Target, a bacterial uridine kinase: MDIDSKTIVLVEGMLLFKNELNQYFDYKVFLDVSGTEILKRGKQRDVPKFGLGILQKYRERYIPVYHRYLEIDKPITSAHMVIDNNNIEDPIILKK

Starting antibody Fv: VH: EVQLVESGGGLVQPGKSLKLSCEASGFNFSYYDMHWVRQAPGRGLESVAYITHLGQRKKYADAVKGRFTVSRDNAKNLLFLQMNILKSEDTAMYYCARDEGYFDYWGQGTMVTVSS VL: DIQMTQSPSSLPASLGDRVTINCQASQDIDSLTNWYQQKPGKAPKLLIYYLAFLEDGVPSRFSGSGSGRDSSFTISSLESEDIGSYYCQQNYNFRATFGPGTKLEIK

The site is mostly helical, with neighboring strands and loops. In the starting model, the heavy chain's CDR-H1 meets target Ser34, His67, Leu70 and Glu71. CDR-H2 faces acidic target residues Asp32, Asp84 and Asp90, along with hydrophobic Ile92 and Leu94, while CDR-H3 reaches target Thr36 and Arg59. The light chain covers the target helices bearing Leu39, Lys43, Leu55 and Arg59. Residues are numbered sequentially along each chain. All structures here are computed, so every effect on binding is a prediction rather than a measurement.

The first candidate changes heavy-chain Tyr31 to Arg and light-chain Leu51 to His, and is predicted to bind more weakly than the start. Tyr31 rests against target His67, Leu70 and Glu71, whereas Arg engages only His67. The new light-chain His adds packing against target Leu52, so the lost coverage at position 31 is the likelier cause, though the pairing leaves this uncertain.

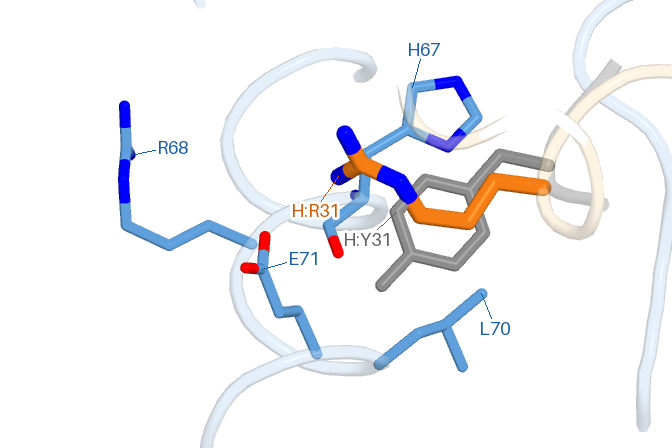
Heavy-chain Tyr31 to Arg beside target His67, Leu70 and Glu71, with the old side chain gray, the new one orange and target residues blue. Each close-up shows one of several predicted models, with close polar atoms joined by dashes; the description keeps to bonds found in a majority of the models.

Changing heavy-chain Asp33 to His is predicted to diminish binding sharply. Asp hydrogen-bonds to target Ser34, and with His the antibody cannot be placed reliably. The larger ring may not fit where the short carboxylate does.

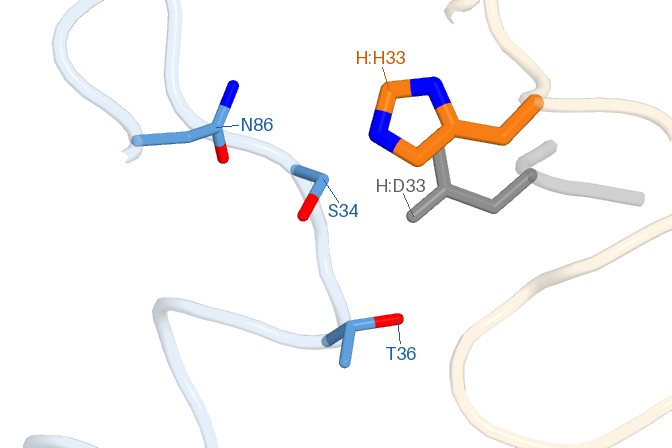
Heavy-chain Asp33 to His, with target Ser34, Thr36 and Asn86.

Heavy-chain Gln56 to Ile leaves predicted binding about the same. Gln hydrogen-bonds to target Asp84 and lies against Leu94, while Ile gives up the bond and contacts target Ile92 and Leu94. Hydrophobic packing plausibly offsets the lost polar contact.

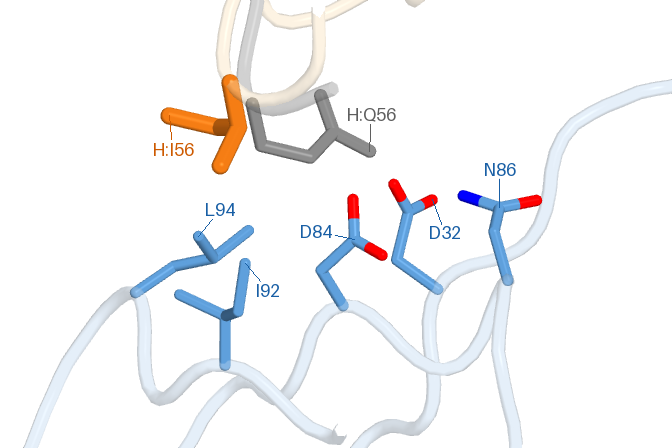
Heavy-chain Gln56 to Ile, with target Asp84, Ile92 and Leu94.

The next candidate combines light-chain Leu51 to Ile and Phe94 to Tyr, with no appreciable change in predicted binding. Position 51 stays on the fringe of the interface. At position 94, the ring still meets target Thr36, and a hydrogen bond replaces packing against target Glu37, apparently an even trade.

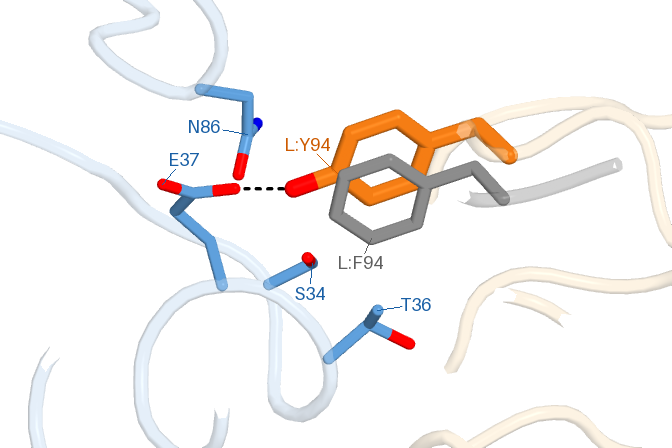
Light-chain Phe94 to Tyr near target Thr36 and Glu37.

With light-chain Phe94 to Trp, predicted binding again holds level. The larger ring contacts target Asn87 instead of Thr36 and Glu37, suggesting room for different aromatic shapes. None of these changes is kept, and the starting design remains the current lead.

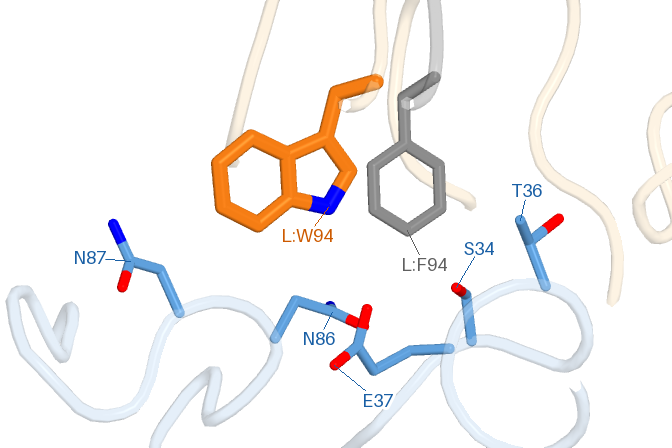
Light-chain Phe94 to Trp, with target Thr36, Glu37 and Asn87.

Changing heavy-chain Thr52 to Val is predicted to boost binding. Thr makes no consistent target contact, while Val grazes target Ser34 and Asn86, and heavy-chain Gln56 gains packing against target Ile92. Replacing a hydroxyl with a methyl may help seat CDR-H2, although such light contacts explain little. This candidate becomes the current lead.

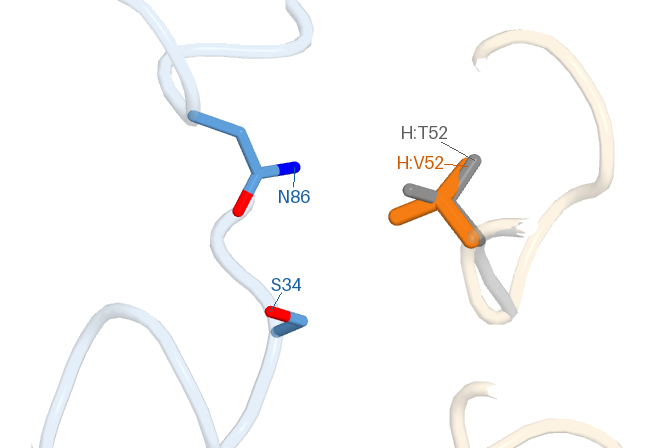
Heavy-chain Thr52 to Val beside target Ser34 and Asn86.

On that background, light-chain Leu32 to Phe together with Glu55 to Tyr is predicted to bind about as well. Phe extends the contact with target Lys43 to Lys40 and Gln44, but Tyr forfeits Glu's salt bridge to target Arg59. Light-chain Tyr49 picks up a hydrogen bond to that arginine. Gains and losses may cancel, and neither change is retained.

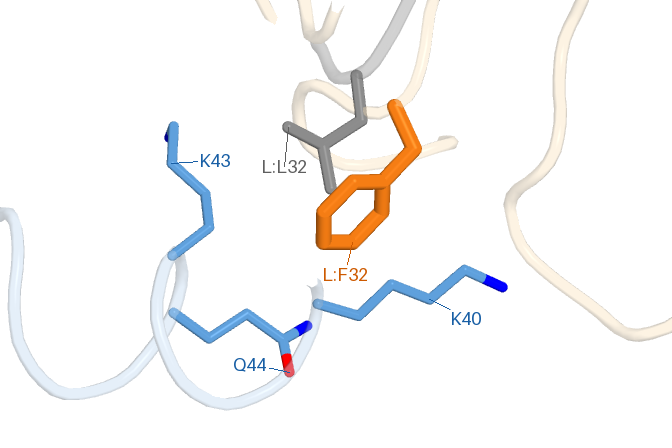
Light-chain Leu32 to Phe near target Lys40, Lys43 and Gln44, with the old binder superimposed on the new pose.

Heavy-chain Gln56 to Ile returns, now alongside Val52, and predicted binding is essentially unchanged. Ile preserves the packing against target Asp84, Ile92 and Leu94 without the hydrogen bond, and heavy-chain Leu54 gains contact with target Asp32 and Leu94. The bond appears replaceable, but the current lead keeps Gln.

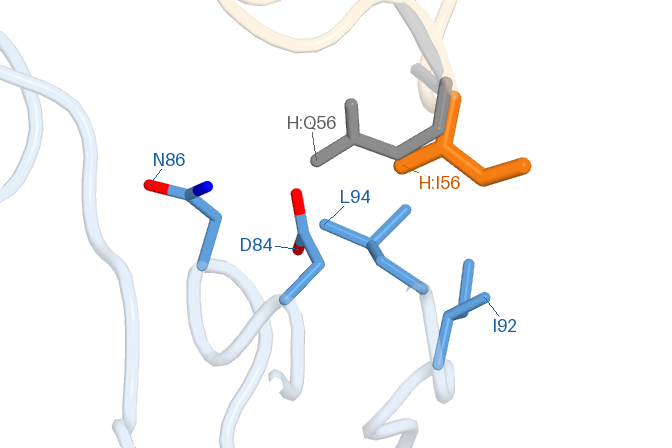
Heavy-chain Gln56 to Ile among target Asp84, Asn86, Ile92 and Leu94.

A candidate carrying heavy-chain Tyr31 to Ile and Gly101 to Ser is predicted to bind more tightly. Ile loses a hydrogen bond to the backbone of target Glu71 but, unlike the earlier Arg, still covers His67, Leu70 and Glu71. Heavy-chain Asn28 now hydrogen-bonds to that glutamate. In CDR-H3, Ser101 keeps the backbone hydrogen bond to target Thr36 and adds packing that Gly lacks. Either change could be responsible, and both enter the current lead.

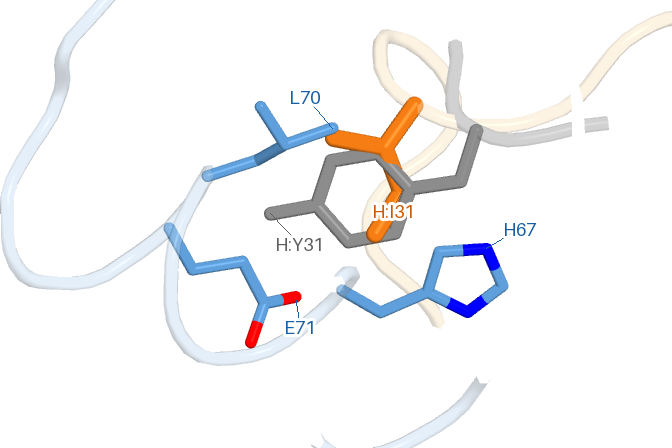
Heavy-chain Tyr31 to Ile, with target His67, Leu70 and Glu71.

Next come heavy-chain His53 to Lys and Ser101 to Tyr, which together are predicted to boost binding. His hydrogen-bonds to target Asp32, whereas the longer, positively charged Lys forms a salt bridge with it and also bonds to the backbone of target Val33. Tyr101 preserves the contacts with target Thr36 and reaches Leu39, a suitable hydrophobic partner for its ring. Heavy-chain Tyr32 also gains a hydrogen bond to target His67. Both changes are carried forward, their separate shares unknown.

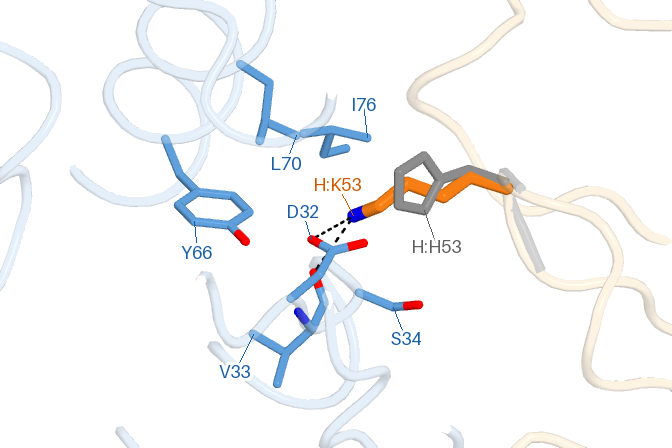
Heavy-chain His53 to Lys near target Asp32, Val33 and Ser34.

Pairing heavy-chain Leu54 to Gly with light-chain Leu32 to Arg gives a candidate predicted to bind far more weakly. In the current lead, the heavy-chain leucine contacts target Ile76, and the light-chain one contacts target Leu39 and Lys43. The candidate yields no dependable model of the complex. Gly may loosen CDR-H2, or Arg may be repelled by the nearby target lysines, but both explanations are conjecture.

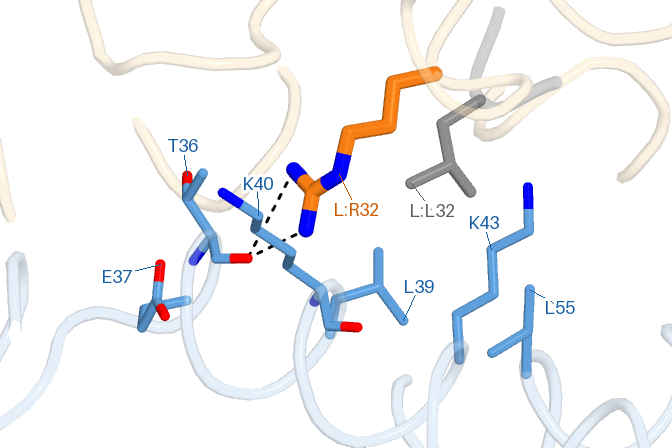
Light-chain Leu32 to Arg, with target Leu39, Lys40 and Lys43.

Heavy-chain Lys58 to Ile has no clear effect on predicted binding. Although the position belongs to CDR-H2, neither side chain consistently reaches the target, which probably explains the indifference. Lys stays.

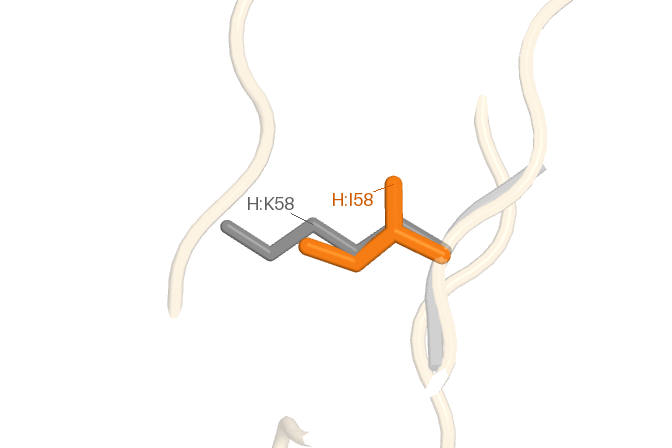
Heavy-chain Lys58 to Ile, with no target residue close enough to draw.

Changing heavy-chain Tyr50 to Trp also leaves predicted binding steady. Both rings only brush target Ser34. Light-chain Phe94 gains contact with that serine, while light-chain Asp30 loses its salt bridge to target Lys43. The change is not adopted.

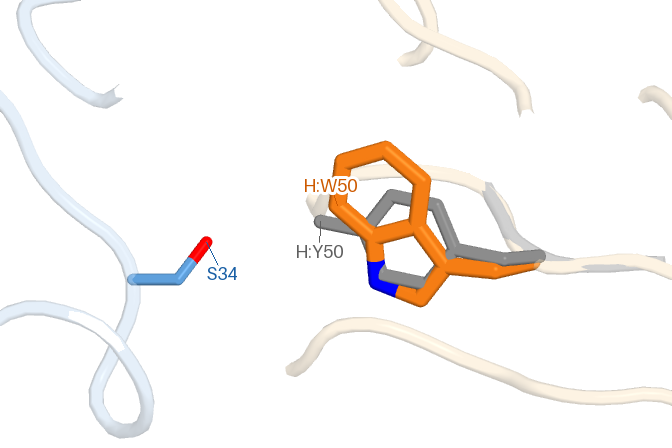
Heavy-chain Tyr50 to Trp beside target Ser34.

Light-chain Tyr49 to Leu combined with light-chain Tyr50 to Ser is predicted to diminish binding. Leu, at a framework position, still lies against target Arg59. Tyr50, however, spans target Leu39, Leu55 and Arg59, and the small Ser scarcely reaches the leucines. Heavy-chain Tyr102 also loses its hydrogen bond to target Arg59. Uncovering this largely hydrophobic patch is a plausible cause, though neither change is tested alone. Both tyrosines stay.

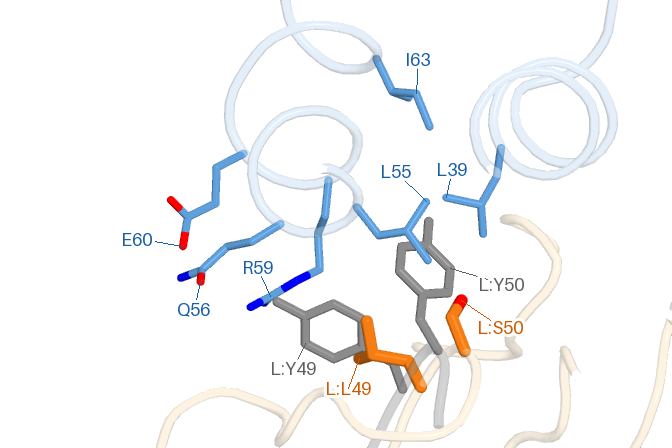
Light-chain Tyr49 to Leu and Tyr50 to Ser, with target Leu39, Leu55 and Arg59.

With heavy-chain Tyr50 to Ser, the antibody is predicted to bind more weakly. The faint contact with target Ser34 disappears, as does the salt bridge from light-chain Asp30 to target Lys43, and target Lys40 hydrogen-bonds to light-chain Asn93 instead of the Tyr92 backbone. The Trp candidate loses the same salt bridge without penalty, so that alone is a poor explanation. Since Tyr and Trp are both tolerated, a bulky ring may support the surrounding loops.

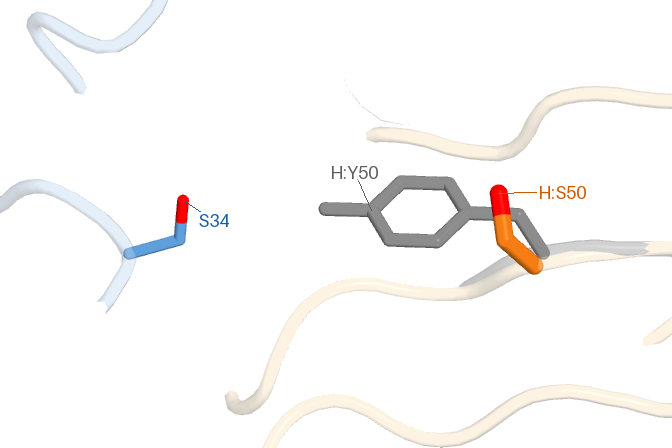
Heavy-chain Tyr50 to Ser beside target Ser34.

Another candidate changes heavy-chain Tyr32 to Gln and Leu54 to Val, and the pair is predicted to diminish binding. Tyr both packs against and hydrogen-bonds to target His67, which Gln hardly reaches. Val contacts target Leu94 instead of Ile76, and heavy-chain Gln56 and Arg57 lose hydrogen bonds to target Asp84. Either disturbance could account for the result, and the current lead stands.

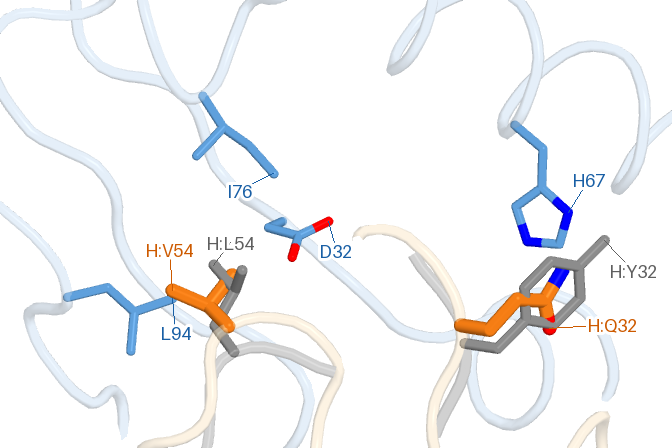
Heavy-chain Tyr32 to Gln and Leu54 to Val, with target His67, Ile76 and Leu94.

Changing heavy-chain Lys53 to Met is predicted to diminish binding greatly. Met is similar in size but uncharged, and it loses both the salt bridge to target Asp32 and the hydrogen bond to the Val33 backbone, merely skimming the surface. Because this change is made alone, it strongly suggests that the charged amino group matters here. Lys is retained.

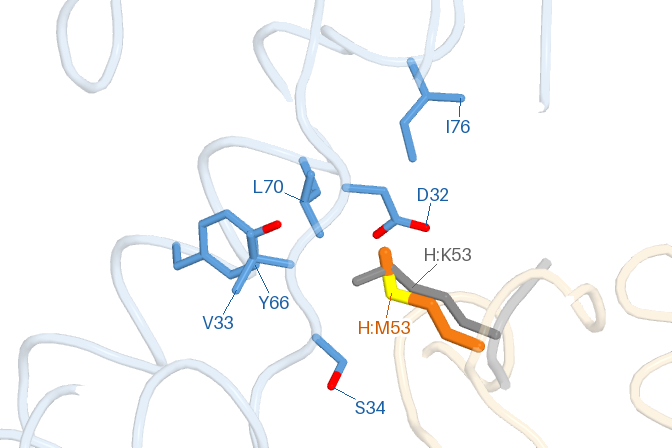
Heavy-chain Lys53 to Met, with target Asp32, Val33, Leu70 and Ile76.

The best design overall carries heavy-chain Tyr31 to Ile, Thr52 to Val, His53 to Lys and Gly101 to Tyr, with the light chain unchanged. It is predicted to bind far more tightly than the start, and its interface is modeled with confidence.

Its sequence: VH: EVQLVESGGGLVQPGKSLKLSCEASGFNFSIYDMHWVRQAPGRGLESVAYIVKLGQRKKYADAVKGRFTVSRDNAKNLLFLQMNILKSEDTAMYYCARDEYYFDYWGQGTMVTVSS VL: DIQMTQSPSSLPASLGDRVTINCQASQDIDSLTNWYQQKPGKAPKLLIYYLAFLEDGVPSRFSGSGSGRDSSFTISSLESEDIGSYYCQQNYNFRATFGPGTKLEIK

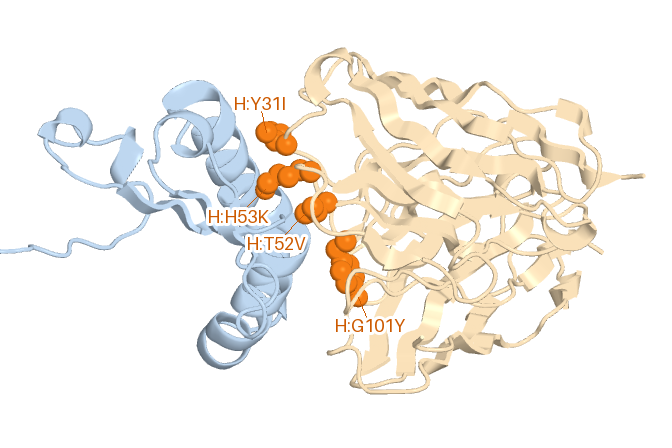
The whole final complex, with the target pale blue, the binder pale orange and side chains that differ from the start as orange spheres.

Against this target, the predictions favor complementary charges flanked by hydrophobic and aromatic packing. The clearest preferences are Lys at heavy-chain 53, facing target Asp32, and Asp at heavy-chain 33, bonding to target Ser34. Heavy-chain Arg57, though never varied, pairs with target Asp84 and Asp90. The favored heavy chain also has a compact Val at 52, Ile at 31 and Tyr at 32 around target His67, Leu at 54 against target Ile76, and Tyr at 101 over target Thr36 and Leu39. Light-chain Leu32 and Tyr50 cover the surface around target Leu39. Of these packing residues, only Val52 is supported by a change made alone.

There is latitude for Gln or Ile at heavy-chain 56, Lys or Ile at heavy-chain 58, and different aromatics at heavy-chain 50 and light-chain 94. The predictions argue against Met at heavy-chain 53, His at heavy-chain 33 and a small residue at heavy-chain 50. More tentatively, since the changes come in pairs, they disfavor Arg at heavy-chain 31 or light-chain 32, and smaller side chains at heavy-chain 32, heavy-chain 54 or light-chain 50.